# Nanobody design against a Methylopila C-type lysozyme inhibitor domain

This site on the C-type lysozyme inhibitor domain-containing protein from Methylopila offers a binder few charges to pair with. It consists largely of beta strands bearing small or polar side chains, with a few larger hydrophobic ones among them. The chemical problem is to cover that surface closely while satisfying the polar groups that become buried. The binders described here have been neither made nor assayed, and all structures and binding effects are computed.

Target sequence: MRRFAKGLVALAAVAGSGCAADVRPSLSPSAELADPVRYACNDGSFLSVRFQGDAADVTMVDGEKARLSRLRATSGVRYAADGYDLWSQGDTATWTAKGSPATACLAT

Starting nanobody (VHH) sequence: QVQLVESGGGSVQPGGSLRLSCVVSGYIPSDAFIGWFRQVPGKGLEWVSGINRGDGKAYYADSVKGRFTISQDNAKNTVYLQMNSLKPEDTAMYYCAALYLDEDTKLASAYWGKGTQVTVSS

This is the structural model for those sequences.
Amino acid sequence: MRRFAKGLVALAAVAGSGCAADVRPSLSPSAELADPVRYACNDGSFLSVRFQGDAADVTMVDGEKARLSRLRATSGVRYAADGYDLWSQGDTATWTAKGSPATACLAT
Amino acid sequence: QVQLVESGGGSVQPGGSLRLSCVVSGYIPSDAFIGWFRQVPGKGLEWVSGINRGDGKAYYADSVKGRFTISQDNAKNTVYLQMNSLKPEDTAMYYCAALYLDEDTKLASAYWGKGTQVTVSS
């Protein structure tokens, strides 16, 4: 769950390890009510991610899309499928695409 | 500890120019990404431009391409944003941020500056 508030922008908005170390009670697609989160990544790529509780819908800069399933994580929220891995903590995420090194990403 | 300090903001008329600086102190990896972001009150954060320190490749949002130029001086740990042909819609608080992957944990790290105000008044 992102606390999208004006404060996220100006400071280290630390919704980090505390924001999602748990299973969300709703498993329905109603989580699609959340606005997508856009990430800028340190390899110059971008992601648009819609978090949907137990799934995350990722749209990549080339238009490719992937639906990732939630994994257990000791901190933050983590999703994976088919060689893609998104590990989100607060306003940052680690993104791995098939055959590529992991990248660091920042919510915009 | 890592700190980022922006400077160079101010007020200009439409069509004017400003040069923002982001000075980084503390250790960051040589391939860290340094980005500029801006926020208008009541709106979300908008990515503007970024540069990878390792390969020097620069990136721009479509709204600023051709008008803004990002560059770096690694000897001074400084990233610059040259802003030309400024428009009233460029009015915002501008922040720089450093973004990199921690090698040991594989977690992303981000550090933000406190921002510098840019005002373009007609």

Residues are numbered sequentially along each chain, without an antibody numbering scheme. In the starting model, the binder's CDR3 lies against the target's strands around Trp87, Thr94 and Ala104. CDR1 and CDR2 meet the target's Asn42 loop, while framework residues cover target Ala40, Phe46, Leu106 and Thr108. All changes are in the binder, and each variant is compared with the working design, the best one up to that point.

1. With p.Lys106Gly in CDR3, predicted binding is unchanged. The lysine's backbone hydrogen bond to target Thr94 fades to a faint contact, and binder Leu107 loses touch with target Gln89. Neither loss registers, which suggests that the long, charged side chain contributes little. The working design keeps its lysine.

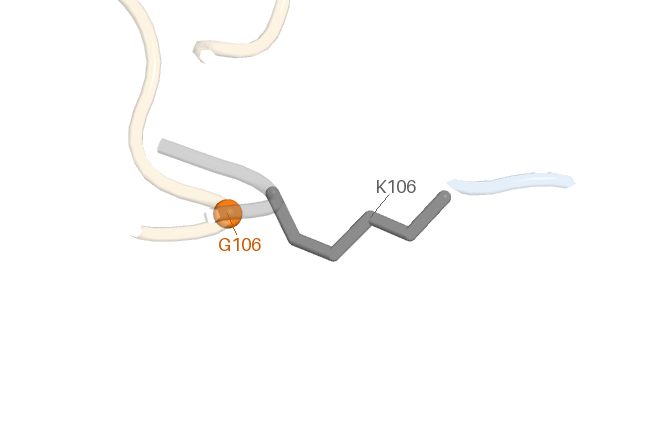
Close-up of p.Lys106Gly, with no target residue near enough to draw; in all close-ups the old side chain is gray, the new one orange and target residues blue. Only one of the repeated predictions is pictured each time, with dashes for its possible hydrogen bonds; a bond that most other predictions lack is treated as absent in the text.

2. Combining p.Phe33Tyr in CDR1 with p.Tyr59Arg in CDR2 leaves predicted affinity about level. The new tyrosine rests on target Asn42 as the phenylalanine does, and the arginine takes over the contact with target Gly44. Binder Leu107 again loses target Gln89. The two changes could each be neutral or could offset one another, and the pair is not retained.

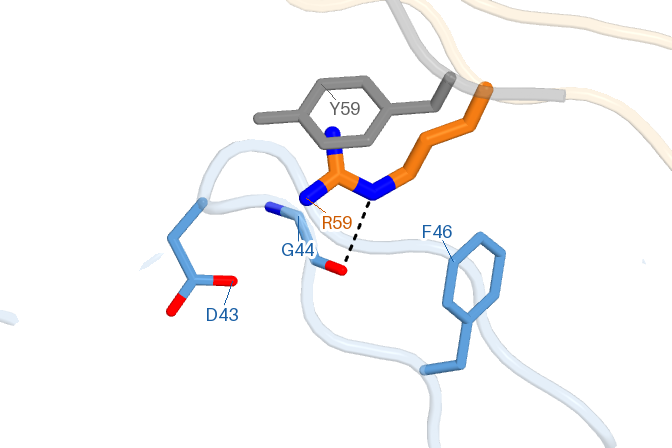
Close-up of p.Tyr59Arg with target Asp43, Gly44 and Phe46.

3. The CDR3 variant p.Ala108Lys is expected to be a far weaker binder. The alanine sits against target Thr92 and Ala104, and its backbone hydrogen bonds to Thr92 and Thr94. With lysine, the complex cannot be modelled reliably. A backbone held this close to the target strand probably leaves no room for a long, charged side chain, and the alanine stays.

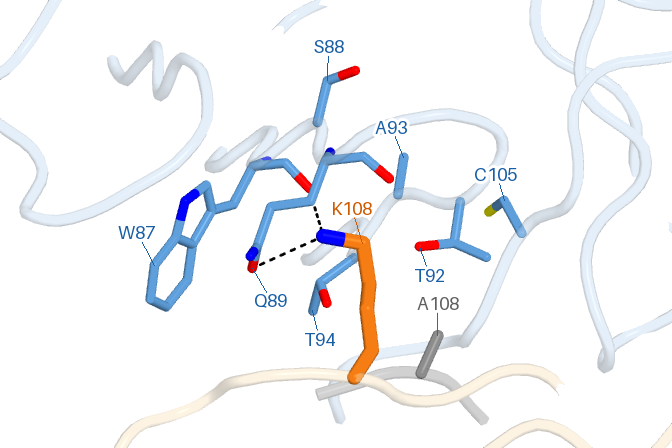
Close-up of p.Ala108Lys with target residues including Trp87, Gln89, Thr92 and Thr94.

4. Predicted affinity rises with p.Tyr100Trp in CDR3. The tyrosine only grazes target Asn42 and Ala104, and the tryptophan grazes Ala104 alone, so direct contacts do not explain the gain. The larger ring may help support the loop's shape. This variant becomes the working design.

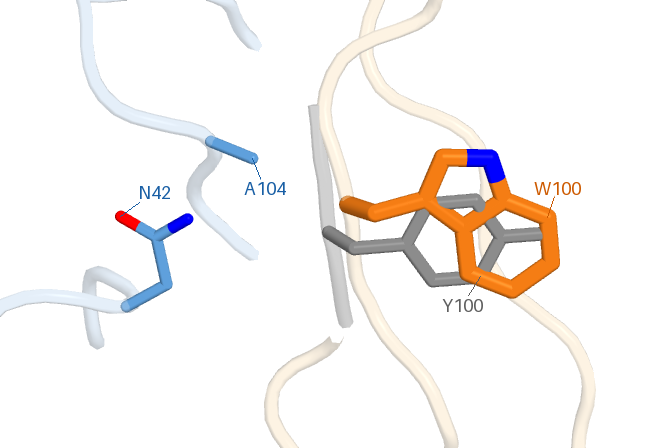
Close-up of p.Tyr100Trp with target Asn42 and Ala104.

5. Together, p.Ala97Ser and p.Lys106Pro in CDR3 are expected to hurt badly. The alanine lightly brushes target Leu106 and the lysine's backbone bonds to target Thr94, but the variant has no dependable placement. Proline restricts the backbone and lacks an amide hydrogen, while serine adds polarity at the base of the loop. Either could be responsible, and both are discarded.

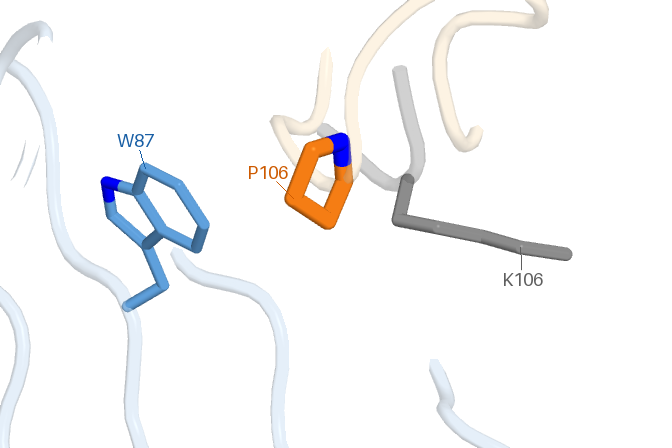
Close-up of p.Lys106Pro with target Trp87.

6. The CDR3 change p.Ser109Lys makes no clear difference to predicted binding. Neither side chain holds a lasting contact with the target, which probably explains why a charge is tolerated here. Binder Leu101 loses target Ala104 and binder Ala110 loses target Leu106, at no evident cost. The serine is kept.

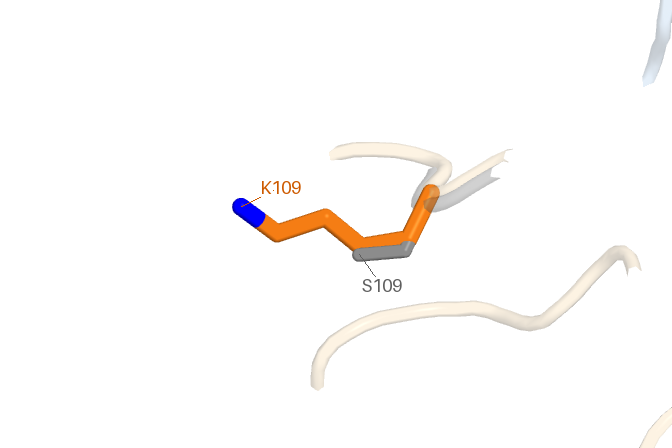
Close-up of p.Ser109Lys, with the earlier binder laid onto the new pose and no target residue near enough to draw.

7. Made alone, p.Phe33Tyr gives a binder that is predicted to bind more tightly. Both rings lie against target Asn42, and binder Ala108 loses its backbone bond to target Thr94, so the contacts offer no clear reason. A hydroxyl-bearing ring may suit the polar loop better. Variant 2 has Arg59 and lacks Trp100, and either difference could account for its flat result. Tyr33 joins the working design.

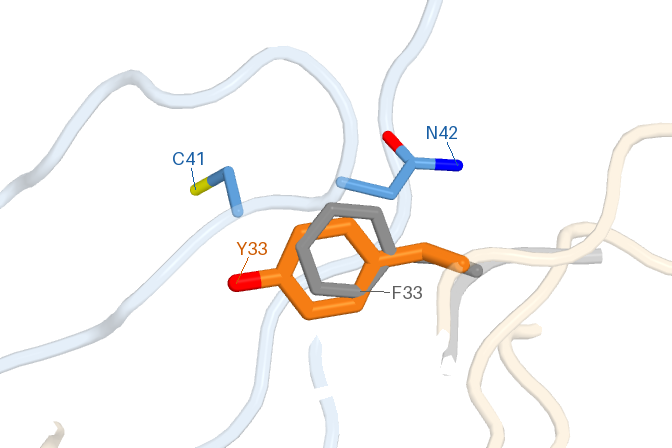
Close-up of p.Phe33Tyr with target Cys41 and Asn42.

8. Predicted binding is reduced by p.Ala110Val in CDR3. The alanine touches target Leu106, and the valine keeps that contact while also reaching target Thr92. More contact does not guarantee a better fit: the branched side chain may crowd the spot where the loop lies against the strands. The alanine remains.

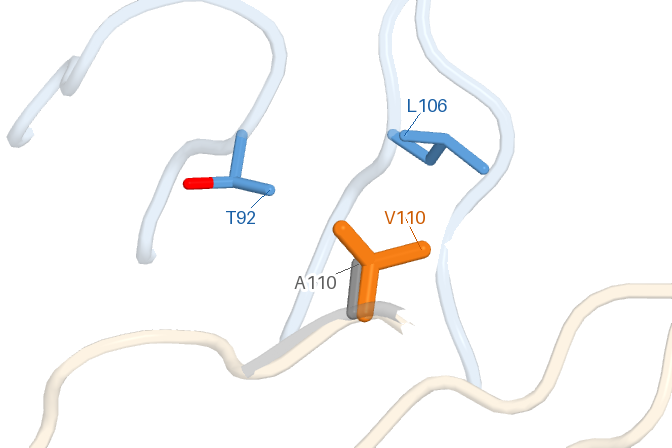
Close-up of p.Ala110Val with target Thr92 and Leu106.

9. With p.Tyr33Ala, predicted affinity falls sharply. The alanine still touches target Asn42, but the binder shifts on the target. Binder Leu99 gains a backbone hydrogen bond to Asn42, and binder Leu107 loses target Gln89. The ring appears to set how the nanobody sits against this loop, which a methyl group cannot do. The tyrosine is retained.

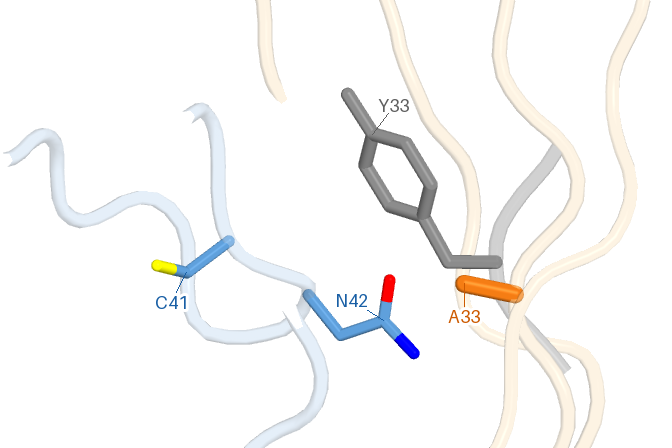
Close-up of p.Tyr33Ala with target Cys41 and Asn42.

10. The variant carrying p.Ala108Trp is predicted to bind much more weakly. The alanine fits against target Thr92 and Ala104, whereas tryptophan yields no credible binding arrangement. Since a charged chain and an uncharged ring both do poorly here, size is the likely common cause. The change is dropped.

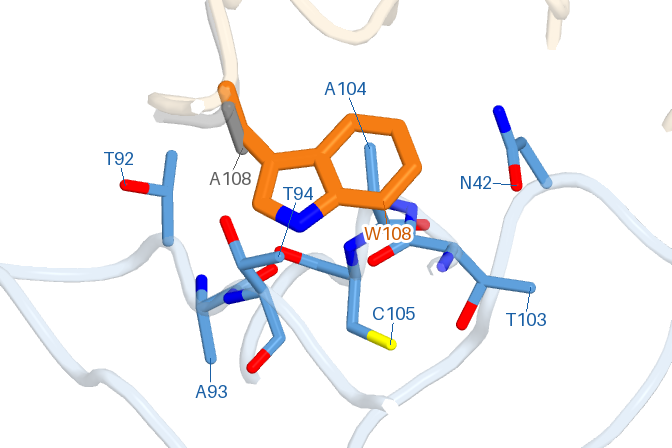
Close-up of p.Ala108Trp, laid onto the earlier design's pose, with target residues including Thr92, Thr94 and Ala104.

11. Predicted binding holds steady with p.Lys106Asn. The asparagine preserves the backbone hydrogen bond to target Thr94, as might be expected for an interaction that does not use the side chain. Binder Ala108 regains its backbone bond to Thr94, and framework Trp112 forms a hydrogen bond to target Asp91. These additions bring no net benefit, and the working design stays as it is.

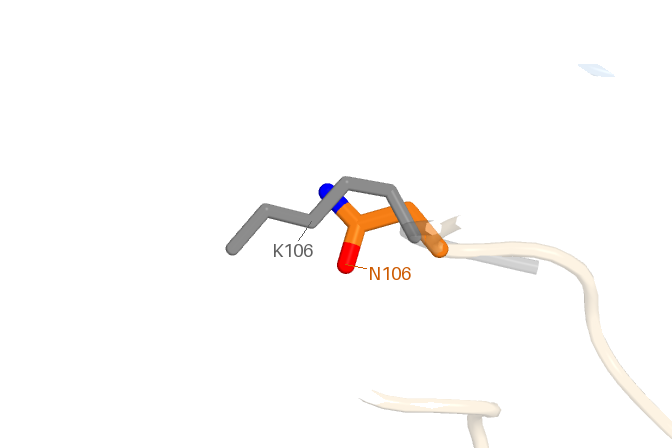
Close-up of p.Lys106Asn, with no target residue near enough to draw.

12. The change p.Tyr33Ile is expected to hurt severely. The tyrosine's contact with target Asn42 gives way to a complex too uncertain to interpret. Isoleucine is hydrophobic but branched, so this result and the alanine result suggest that the position needs a flat aromatic face. The tyrosine stays.

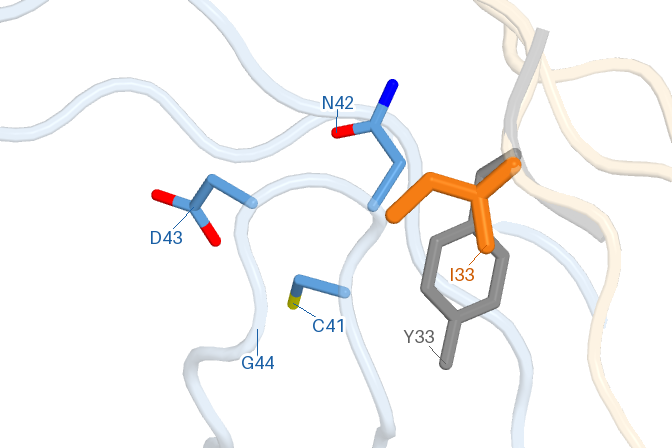
Close-up of p.Tyr33Ile, laid onto the earlier design's pose, with target Cys41, Asn42, Asp43 and Gly44.

13. Predicted affinity falls steeply with p.Leu99Tyr in CDR3. The leucine lies along target Ala104, Cys105 and Leu106, and the tyrosine touches the same stretch plus Asn42. Binder Ala108 regains its backbone bond to target Thr94, while binder Leu107 loses target Gln89. The contacts alone do not account for so large a drop, but the rigid ring may fit this space poorly. The leucine is kept.

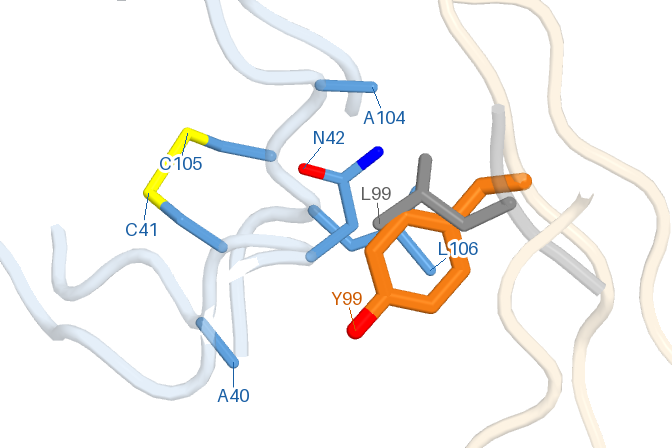
Close-up of p.Leu99Tyr with target residues including Asn42, Ala104, Cys105 and Leu106.

14. The CDR3 variant p.Leu101Asp is expected to be a much weaker binder. The leucine covers a patch formed by target Thr94, Ala102, Thr103 and Ala104, and with aspartate no trustworthy placement emerges. This uncharged, methyl-rich patch probably cannot repay the cost of stripping water from a carboxylate. The change is not adopted.

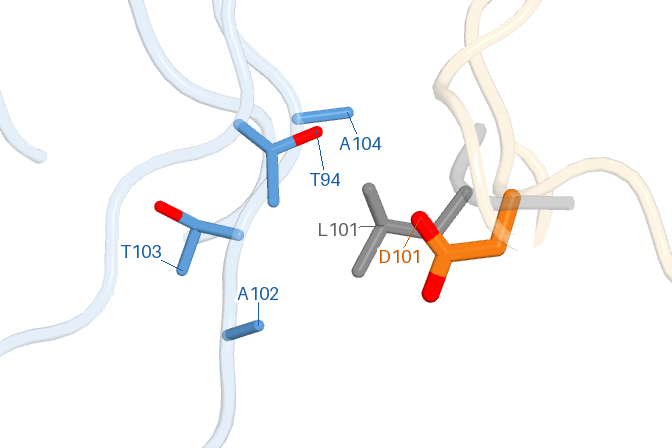
Close-up of p.Leu101Asp, laid onto the earlier design's pose, with target Thr94, Ala102, Thr103 and Ala104.

15. Predicted binding is greatly reduced by p.Leu99Val. The shorter valine keeps target Ala104 but no longer reaches Cys105 or Leu106. As with tyrosine, binder Ala108 regains its bond to target Thr94 and binder Leu107 loses target Gln89. With both a larger and a smaller residue faring poorly, the position seems to need leucine's particular length and shape, and the working design retains it.

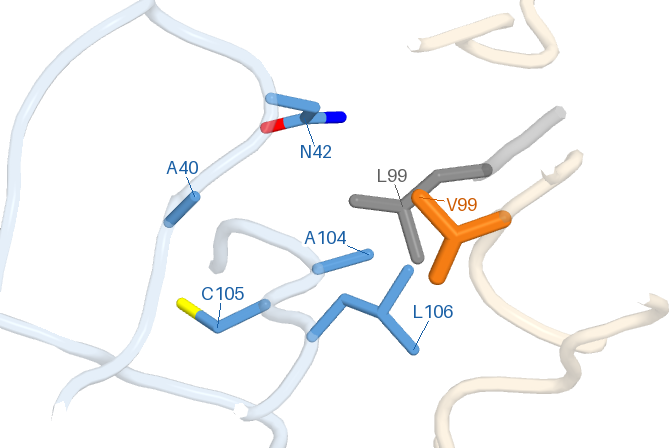
Close-up of p.Leu99Val with target residues including Ala104, Cys105 and Leu106.

16. Pairing p.Thr105Trp with p.Ala108His in CDR3 gives a variant predicted to bind far more weakly. The threonine only skims target Trp87 and the alanine nestles against target Thr92 and Ala104, but the variant cannot be positioned with any certainty. Histidine fits the pattern of bulky residues at binder position 108, although the tryptophan's share is unknown. Neither change is carried forward.

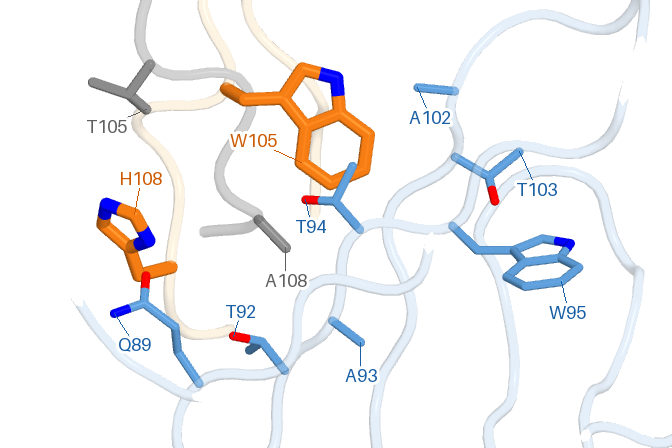
Close-up of p.Ala108His and p.Thr105Trp, laid onto the earlier design's pose, with target residues including Gln89, Thr92, Thr94 and Trp95.

17. With p.Tyr33Asp and p.Leu101Lys together, predicted affinity drops a long way. Charges replace both the ring on target Asn42 and the leucine on the target patch around Thr94 and Ala104, and no reliable complex results. This agrees with earlier results at both positions, but the two effects cannot be separated. Both changes are set aside.

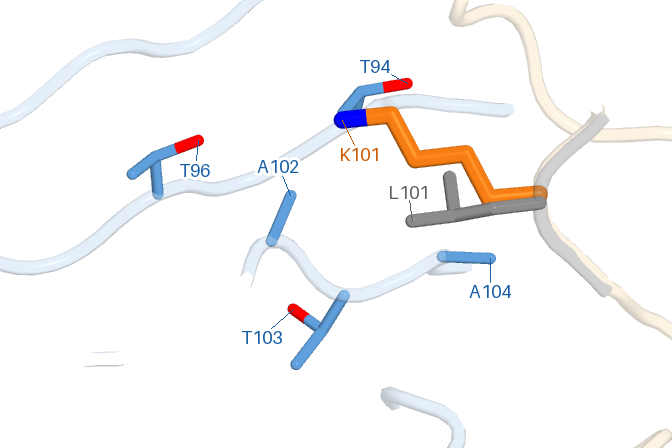
Close-up of p.Leu101Lys, laid onto the earlier design's pose, with target Thr94, Thr96, Ala102, Thr103 and Ala104.

18. Predicted binding is improved by p.Ile28Val in CDR1 combined with p.Leu107Glu in CDR3. Binder position 28 makes no persistent target contact with either residue. The glutamate keeps the leucine's contacts with target Trp87 and Gln89 and adds a hydrogen bond to Gln89. Its methylene groups can lie against a ring while its carboxylate meets a polar partner. That is a plausible source of the gain, though neither change is examined alone. Both enter the working design.

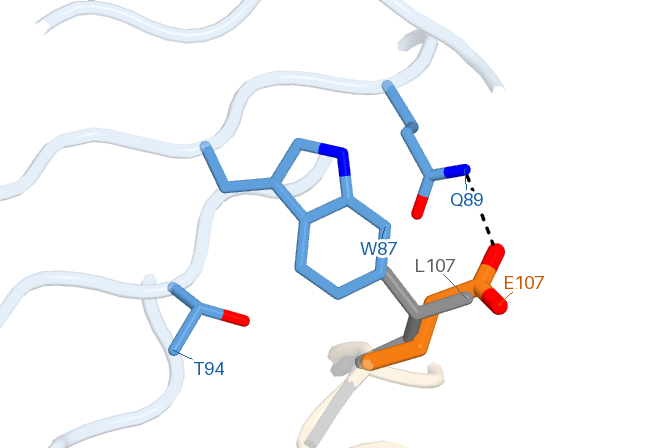
Close-up of p.Leu107Glu with target Trp87, Gln89 and Thr94.

19. On this background, p.Lys106Gly leaves predicted binding essentially unchanged. This time the glycine keeps the backbone hydrogen bond to target Thr94, and binder Glu107 gains a hydrogen bond to target Ser75 without a clear benefit. The side chain at binder position 106 again looks dispensable. The working design keeps the lysine.

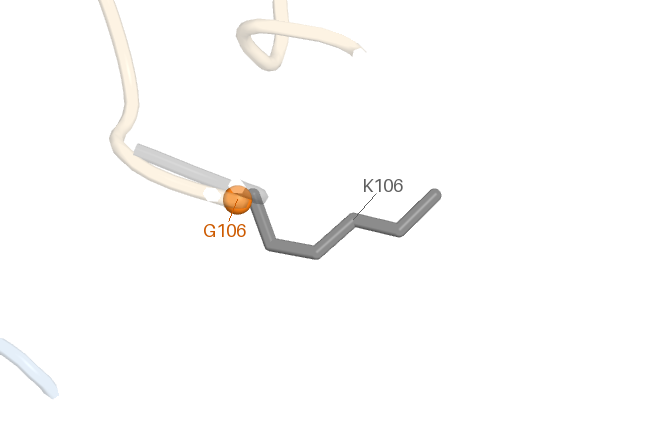
Close-up of p.Lys106Gly, with no target residue close enough to show.

The best design overall is variant 18, which carries p.Ile28Val, p.Phe33Tyr, p.Tyr100Trp and p.Leu107Glu. It is predicted to bind much more tightly than the starting nanobody, and its interface is modelled with confidence.

Final sequence: QVQLVESGGGSVQPGGSLRLSCVVSGYVPSDAYIGWFRQVPGKGLEWVSGINRGDGKAYYADSVKGRFTISQDNAKNTVYLQMNSLKPEDTAMYYCAALWLDEDTKEASAYWGKGTQVTVSS

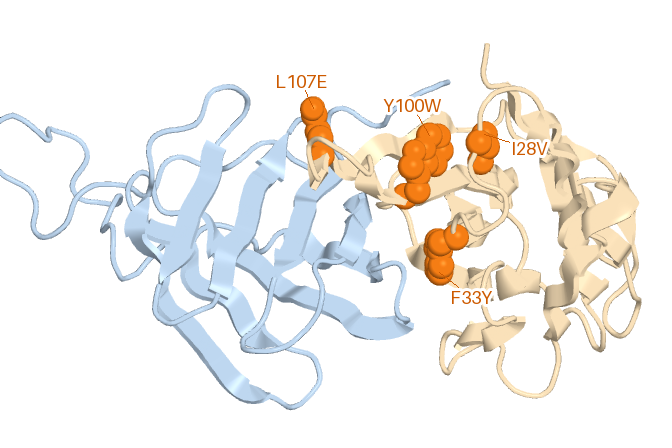
The whole final complex, with the target in pale blue, the binder in pale orange and side chains that differ from the start as orange spheres.

The predictions favor a CDR3 that fits closely against the target's strands. Binder Leu99 follows target Ala104 to Leu106, and binder Leu101 covers target Thr94 and Ala102 to Ala104. The backbone of binder Ala108 bonds to target Thr92 and Thr94, and binder Ala110 touches target Leu106; both positions favor a small side chain. Binder position 107 accommodates a glutamate against target Trp87 and Gln89, though its benefit is seen only alongside Val28. Tryptophan is preferred to tyrosine at binder position 100 despite little direct contact.

At the target's Asn42 loop, the predictions favor an aromatic residue at binder position 33, preferably tyrosine. Binder Asn52 and Tyr59 bond to the backbone of target Asn42 and Asp43, respectively. Framework Phe37, Leu45, Trp47 and Trp112 cover target Ala40, Phe46, Leu106 and Thr108, but are not varied here. Binder position 106 accepts lysine, glycine or asparagine, and position 109 accepts serine or lysine.

In the binder, the predictions argue against bulk at positions 108 and 110, resizing Leu99, placing a carboxylate at position 101 and removing the ring at position 33. On this target, they favor a close match of shape over simply adding contacts.